# An antibody Fv against bacterial acylphosphatase

Target, a bacterial acylphosphatase: MTTAIHCLVRGQVQGVGYRAWCQGEAVTRGLSGWVRNRQSGDVETVLAGPSDIVNEMLAALWSGPAGASVSAVEGTPTEERPRGDFHVRPTV

Starting Fv: VH: QVQLVQSGAEVKKPGASVKVSCKASGYTFTSYMIHWVRQAPGQGLEWMGRIIPGSGNTKYAPRLQDRVTMTRDTSTSTVYMELSSLRSEDTAVYYCARLNYEGIDYWGQGTTVTVSS VL: DVVMTQSPLSLPVTLGQPASISCKSSQSLSYMDGYASLNWFQQRPGQSPRRLIYWGSYRDSGVPDRFSGSGSGTDFTLKISRVEAEDVGVYYCMQNSRYPFTFGQGTRLEIK

Backbone model:
Amino acid sequence: MTTAIHCLVRGQVQGVGYRAWCQGEAVTRGLSGWVRNRQSGDVETVLAGPSDIVNEMLAALWSGPAGASVSAVEGTPTEERPRGDFHVRPTV
Amino acid sequence: QVQLVQSGAEVKKPGASVKVSCKASGYTFTSYMIHWVRQAPGQGLEWMGRIIPGSGNTKYAPRLQDRVTMTRDTSTSTVYMELSSLRSEDTAVYYCARLNYEGIDYWGQGTTVTVSS
Amino acid sequence: DVVMTQSPLSLPVTLGQPASISCKSSQSLSYMDGYASLNWFQQRPGQSPRRLIYWGSYRDSGVPDRFSGSGSGTDFTLKISRVEAEDVGVYYCMQNSRYPFTFGQGTRLEIK
């Protein structure tokens, strides 16, 4: 069963290598989607793939890379259906 | 079918420690966080913290972080919660619970810990 | 910490009548249109909690359609359209927007 989840990650999550770490973790798991910084200080990501693997990635997002301090991860379903790769997108 | 089965009831004296286990089955153990929540008699629910079983990474409620430790054993699909320096106000039912992207979706049956002199 | 405030704390209801429980958060829990980091749980006497509602308004699998969740931002409501005897118990809202996860005080539903 596949799903696509839009996530917002809050905390001390920018300037700590979060996006590169997120891309690496997603690629290793075979997930499609993207990650980017928000000007609010949040990290935003869309994760698409098998439901169990998306949940595994969600748990990883709550941890983050060394140096991150994650206070929230908010996930909701999205109609977006990314395919293939996992990309870092420009900050918005 | 997802199940979280907890260890049996414990009676402890003040100052002792307690270690409660939570064995998971019916799903991929390392894919989901396990949270711990307790409920004192006649009271509401208090979040204690969580563990990410894949990495062992933990986060604890600030009120408890000096006394709580969570660990896991991936070979037995089991998480553990240990609470030290027990006080009478730690008398409660202790629950493990699984989290997914929707929130907490499954709860263990609860473990009663009674702290009395 | 996000403070979750439920009302009423005690809710006696006549069988077959509707019931409504309010949950207010000290910070917005809404993420997108129709979604919030807000769960509702039912705890029947002597049992562990059971999820009823997730994302503020989505009914969990196996939950009767007489249960519904609504609200956004800081104001959320659980409704039971026709209370049955099996609905006796304590109802909790919980936010999972940020650590520490926090619960409302609980609403004890009883049949008068």
């Amino acid at each position: 069963m596949t799903t696509a989840i839009h996530c917002l990650v809050r905390g001390q999550v920018q300037g700590v290598g979060y996006r590169a770490w997120c891309q690496g973790e997603a690629v290793t798991r075979g997930l499609s989607g993207w990650v980017r910084n928000r000007q609010s200080g949040d990290v935003e990501t869309v994760l698409a793939g098998p439901s169990d693997i998306v949940n595994e990635m969600l748990a990883a997002l709550w941890s983050g890379p060394a140096g991150a301090s994650v206070s929230a991860v908010e996930g909701t379903p999205t109609e977006e259906r990314p395919r293939g790769d996992f990309h870092v997108r420009p900050t918005v | 079918q997802v199940q979280l089965v907890q260890s049996g009831a414990e009676v402890k004296k003040p100052g002792a420690s307690v270690k409660v286990s939570c064995k998971a089955s019916g799903y991929t153990f390392t894919s989901y966080m396990i949270h711990w929540v307790r409920q004192a008699p006649g009271q509401g629910l208090e979040w204690m913290g969580r563990i990410i079983p894949g990495s062992g990474n933990t986060k604890y409620a600030p009120r408890l972080q000096d006394r709580v430790t969570m660990t896991r054993d991936t070979s037995t699909s089991t998480v553990y919660m240990e609470l030290s320096s027990l006080r009478s106000e730690d008398t409660a039912v202790y629950y493990c619970a699984r989290l997914n992207y929707e929130g907490i979706d499954y709860w263990g049956q609860g473990t009663t810990v009674t702290v009395s002199s | 910490d996000v403070v979750m405030t439920q009302s009423p704390l005690s809710l006696p209801v006549t069988l077959g009548q509707p019931a409504s429980i309010s949950c207010k958060s000290s910070q917005s829990l809404s993420y997108m249109d129709g979604y919030a980091s807000l769960n509702w749980f039912q705890q029947r006497p002597g049992q562990s909690p059971r999820r009823l509602i997730y994302w503020g308004s989505y009914r969990d699998s196996g939950v009767p359609d007489r249960f519904s969740g609504s609200g956004s931002g800081t104001d959320f409501t659980l409704k039971i359209s026709r209370v049955e005897a099996e609905d006796v118990g304590v109802y909790y809202c919980m936010q999972n927007s940020r650590y520490p996860f926090t619960f409302g005080q609980g609403t004890r539903l009883e049949i008068k």

The site had two parts. A helical face, running from D52 to S63, lay mostly under the heavy chain. Beside it, strands carrying H6, R10 and the stretch from S71 to P77 met the light chain. Both chains packed against the target's W62.

All structures and changes in binding described here were computed, not measured. Numbering is sequential along each chain rather than by an antibody scheme. Binder residues are marked heavy or light, and unmarked residues are the target's.

## The rim of the site

The predicted effect of the first edit, light R98I, was weaker binding than the start. Light R98, in CDR-L3, sat close to R10, so removing its charge should have eased a repulsion. Yet the isoleucine candidate could not be placed reliably on the target, and the start remained the working design.

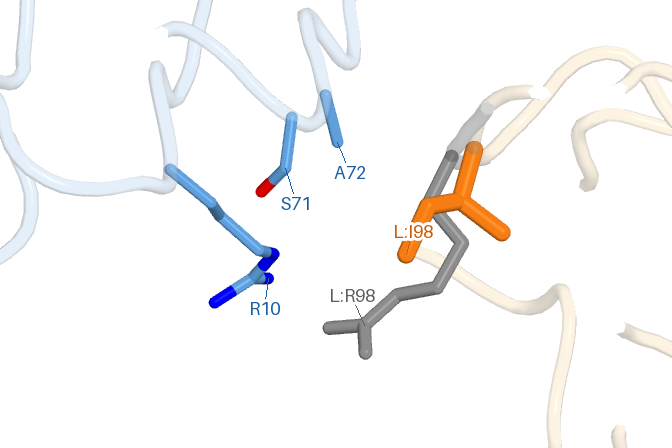
Light R98I beside R10, S71 and A72, with the old side chain gray, the new one orange and target residues blue. Only one of the repeated predictions is pictured each time, with dashes for its possible hydrogen bonds; the text follows the consensus of the predictions, so the two can differ.

The heavy N57Y candidate was predicted to bind less avidly than the working design. The asparagine, in CDR-H2, only grazed S63. A ring might have been too bulky there, but the new complex was too uncertain to tell.

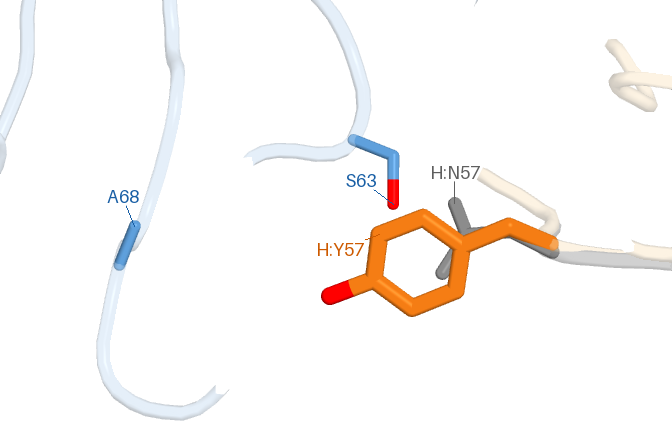
Heavy N57Y laid onto the earlier design's pose, with S63 and A68.

On this prediction, heavy T30H/light R98L would weaken binding. Heavy T30, in CDR-H1, had brushed E56, and the leucine again removed the positive charge near R10. No dependable arrangement emerged, and the effects of the two edits could not be separated.

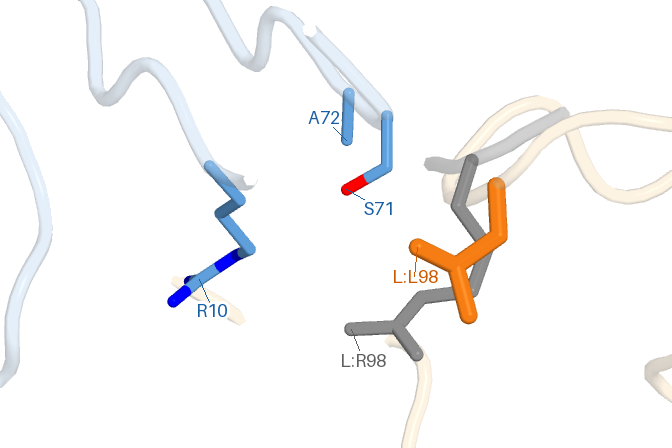
Light R98L with R10, S71 and A72.

The expected effect of light M32Y was weaker binding. This CDR-L1 methionine made glancing contact with H6 and T76. Tyrosine exchanged a flexible chain for a rigid ring, but without a trustworthy structure I could not say what the ring met.

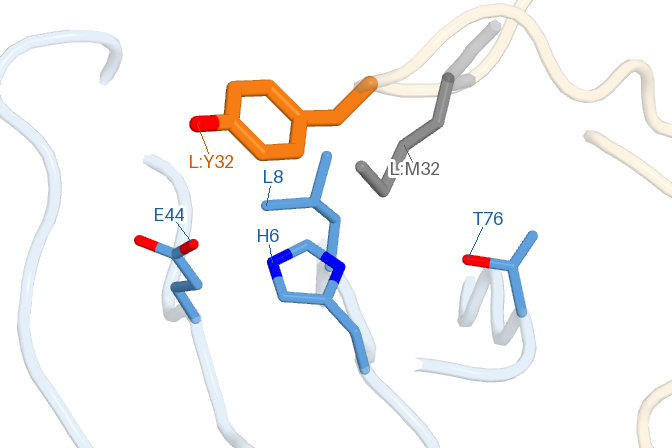
Light M32Y with H6, L8, E44 and T76.

## The light chain along the strands

The light Y35S candidate was predicted to bind less tightly than the working design. The CDR-L1 tyrosine lay against T76 and P77, and aromatic rings generally pack well on proline. Serine probably could not cover that surface, although its own position was unresolved.

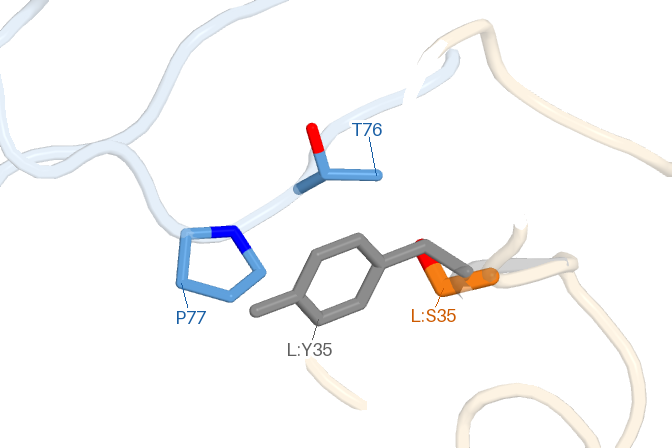
Light Y35S with T76 and P77.

As modelled, light Y35W/F101Y would make binding weaker. Both edits enlarged a ring already in contact, one over T76 and P77 and the other, in CDR-L3, against W62. Either site might have lacked room, but the candidate gave no clear binding mode to inspect.

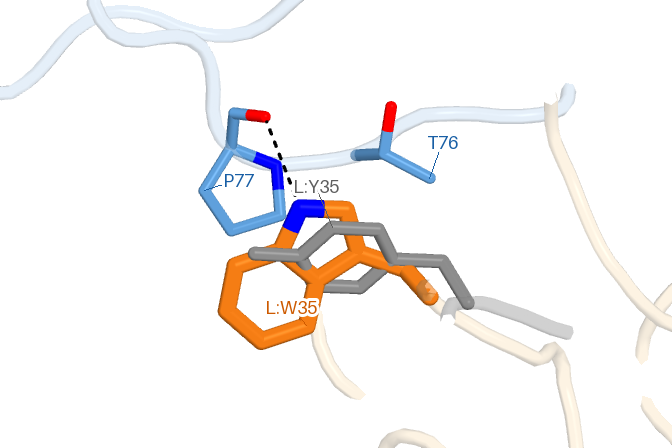
Light Y35W with T76 and P77.

The computed effect of light W55P/N96I was a loss of affinity. Light W55, in CDR-L2, had hydrogen-bonded to the G75 backbone and rested on T76 and P77, while light N96 just reached W62 and V73. Proline offers neither the indole's donor nor its breadth, which made it my suspect, though the edits came together and the resulting geometry was unreliable.

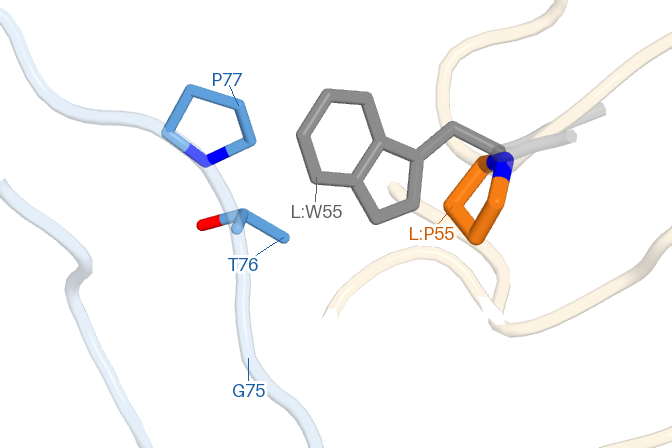
Light W55P with G75, T76 and P77.

The light R98Y candidate was expected to bind less avidly than the working design, which was still the start. Like isoleucine and leucine before it, tyrosine removed the charge beside R10 without yielding a convincing complex. The contacts did not explain the preference for arginine.

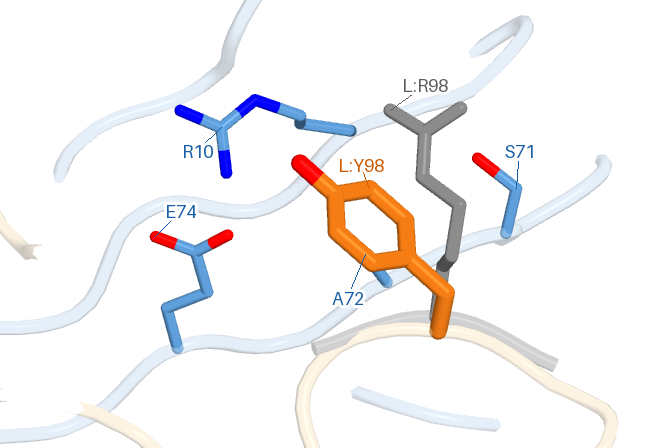
Light R98Y with R10, S71, A72 and E74.

## CDR-H2 and CDR-L1

On this prediction, heavy G54K/light S37F would make binding much stronger. The glycine had made no lasting contact, whereas the lysine lay along E56 and formed a salt bridge with it. Light S37 had scarcely reached E74, whereas the phenylalanine spread over E74, G75 and T76. Elsewhere, heavy S31 shifted its packing from E56 to D52, light Y31 gained a hydrogen bond to the E74 backbone, and light W55 lost its bond to G75. Charge pairing and better coverage of the strand were both plausible causes, and neither was isolated. The pair went forward as the working design.

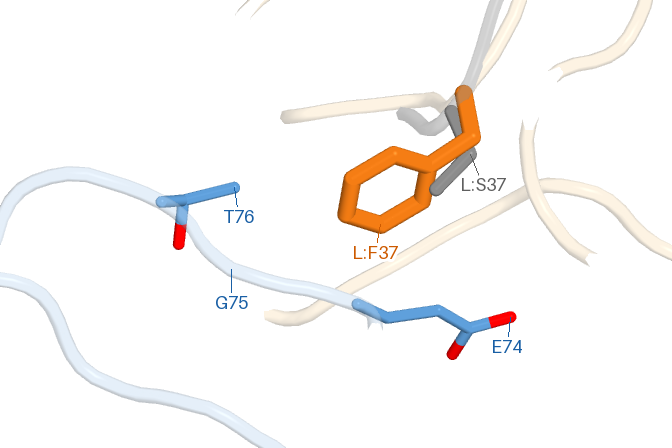
Light S37F with E74, G75 and T76.

The predicted effect of light Y31S was stronger binding. The tyrosine had looked useful, hydrogen-bonding to H6 and the E74 backbone and packing against L8, E74 and T76, while serine merely skimmed T76. However, nearby light D33 now formed hydrogen bonds with H6 and T76. I inferred that removing the ring let the aspartate settle against the strands. The edit was kept.

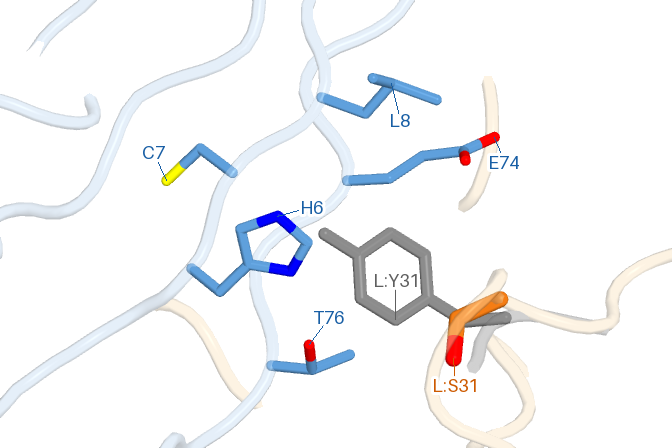
Light Y31S with H6, C7, L8, E74 and T76.

Made on this background, the light Y35S candidate was expected to bind far less avidly than the working design. Serine still touched T76 but lost P77, and heavy Y101 in CDR-H3 came away from L58. This supported the idea that the ring mattered because it reached the proline.

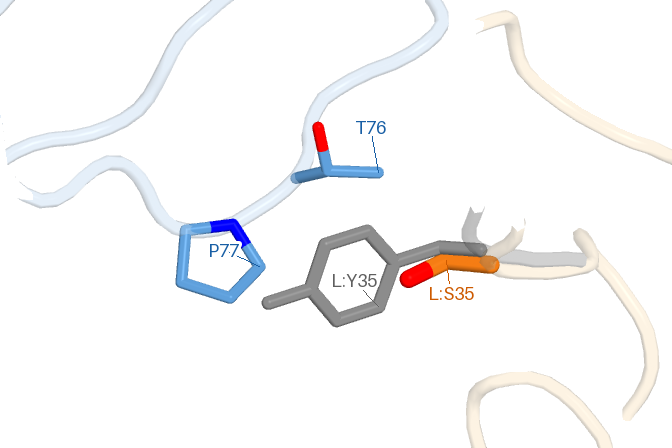
Light Y35S with T76 and P77.

As computed, heavy P53T/light F37S would make binding much weaker. Neither proline nor threonine at heavy 53 held any steady contact, while serine at light 37 reduced the packing across E74, G75 and T76 to a faint touch on E74. Heavy I52 gained S63, but heavy Y101 lost L58 and heavy K54 approached the like-charged R29. The missing ring was the visible loss, though replacing a proline could also have loosened CDR-H2.

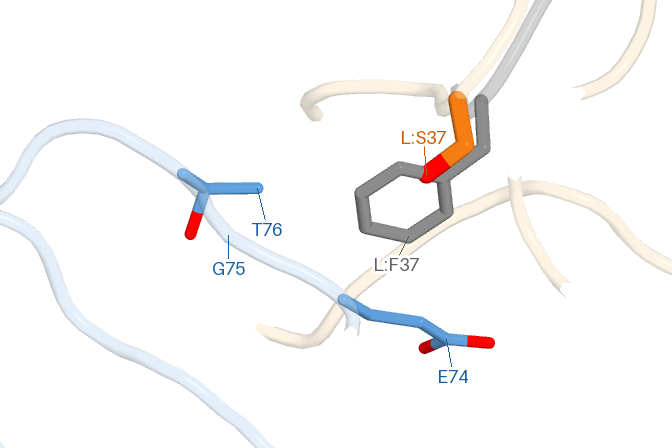
Light F37S with E74, G75 and T76.

## CDR-H1 on the helix

The predicted effect of heavy S31G was a large drop in affinity. Glycine kept the backbone-to-backbone hydrogen bond with E56 but gave up the packing against D52, and heavy T28 lost its hydrogen bond to D52 too. Heavy I52 and heavy N57 picked up S63, while heavy K54 neared R29. The serine apparently helped seat the loop on D52, and glycine's flexibility may have added to the cost.

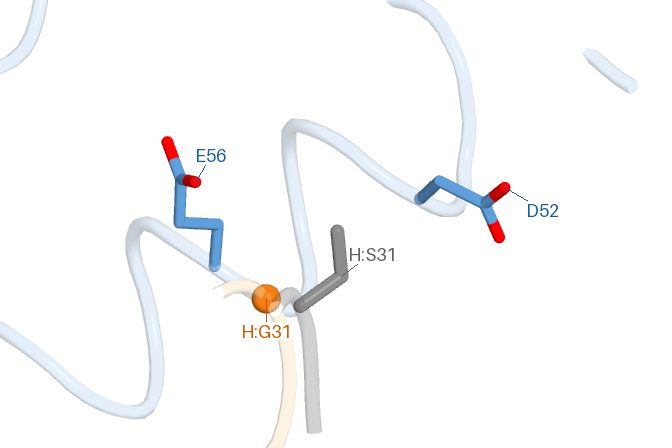
Heavy S31G with D52 and E56.

The heavy T30H candidate was predicted to bind about as well as the working design. Histidine turned a marginal contact with E56 into a hydrogen bond, but heavy Y101 lost L58 and heavy K54 again lay near R29. Those changes may have cancelled, or a bond at the rim may have gained little over one to water. The threonine stayed.

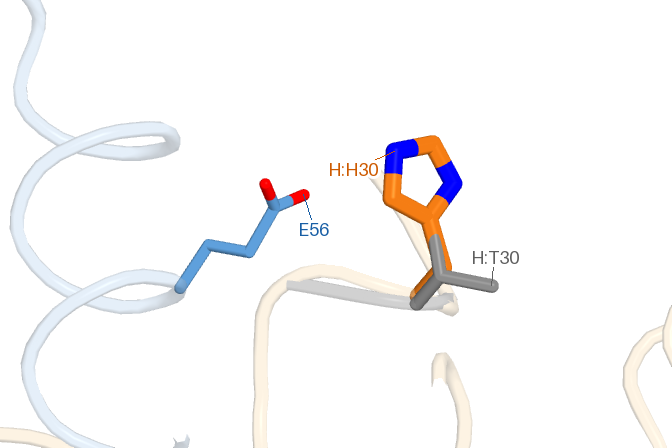
Heavy T30H with E56.

## The light chain from P77 to W62

On this prediction, light Y35D would weaken binding greatly. It put a short, charged side chain where the ring had covered T76 and P77. The candidate had no well-defined placement, but a carboxylate is costly to strip of water and would presumably get little in return from this uncharged patch.

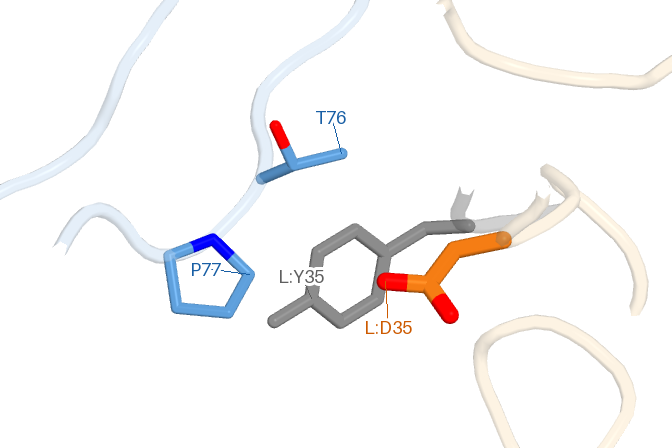
Light Y35D laid onto the earlier design's pose, with T76 and P77.

The expected effect of light Y99E was much stronger binding. Glutamate did what the tyrosine had done in CDR-L3, packing against W62 and pairing its backbone with that of S71. The only new contact was between heavy N57 and S63, which hardly explained so large a change. A negative charge might have offset the positive pair of light R98 and target R10, but that was conjecture. This candidate became the working design.

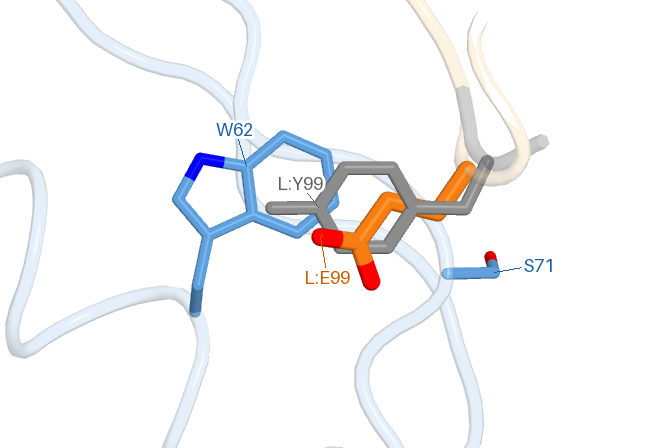
Light Y99E with W62 and S71.

The light F37S/E99L candidate was expected to bind less avidly than the working design. Serine gave up the ring's packing on E74 and T76, leaving only a slight touch on E74. Leucine stayed against W62 but lost the backbone bond to S71. Heavy Y101 traded L58 for T3 and V54, light D33 packed against H6, and heavy N57 left S63. Either edit could have been responsible, and neither was kept.

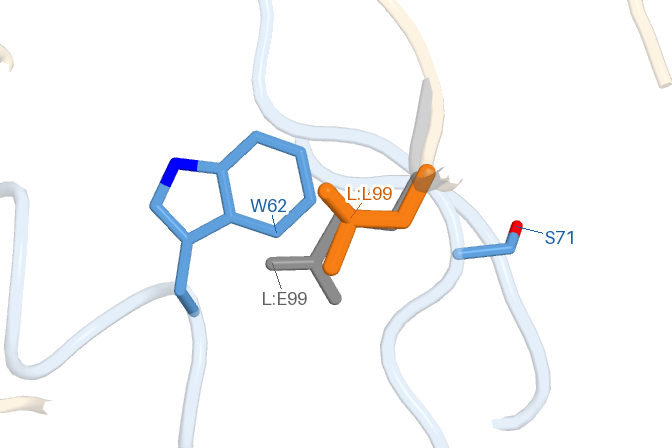
Light E99L with W62 and S71.

## The whole interface

The best design carried heavy G54K and light Y31S/S37F/Y99E. Its interface was modelled with confidence, and it was predicted to bind far more strongly than the start.

Its sequence: VH: QVQLVQSGAEVKKPGASVKVSCKASGYTFTSYMIHWVRQAPGQGLEWMGRIIPKSGNTKYAPRLQDRVTMTRDTSTSTVYMELSSLRSEDTAVYYCARLNYEGIDYWGQGTTVTVSS VL: DVVMTQSPLSLPVTLGQPASISCKSSQSLSSMDGYAFLNWFQQRPGQSPRRLIYWGSYRDSGVPDRFSGSGSGTDFTLKISRVEAEDVGVYYCMQNSREPFTFGQGTRLEIK

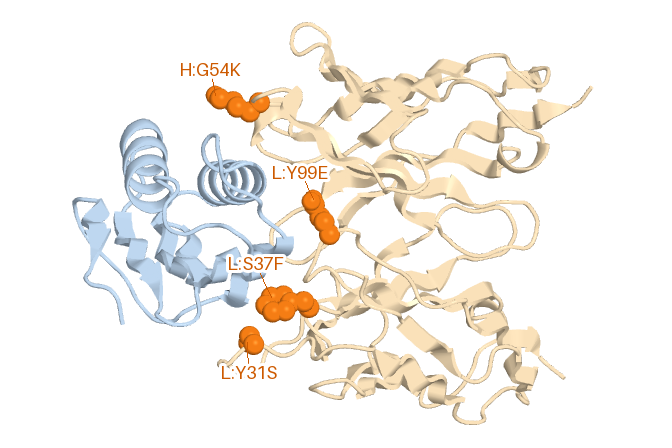
The whole final complex, with the target pale blue, the binder pale orange and side chains that differ from the start as orange spheres.

On the helix, the predictions favored polar partners for the acidic residues: serine rather than glycine at heavy 31, hydrogen bonds from heavy T28 and heavy Y32 to D52, and a lysine at heavy 54 for E56. Hydrophobic packing completed that face, with heavy M33 and light F101 on W62, and heavy Y101 against I5, N55 and L58.

Along the strands, they favored aromatic cover from E74 to P77, supplied by light Y35, light F37 and light W55. The evidence was cleanest for light Y35, since the other two, like heavy K54, were only ever changed alongside another edit. They also favored a small residue at light 31, with light D33 bonding to H6 and T76, and glutamate at light 99 beside W62.

The predictions argued against small or charged replacements for light Y35, tyrosine at heavy 57 or light 32, and hydrophobic or aromatic replacements for light R98, however awkward that arginine looked beside R10.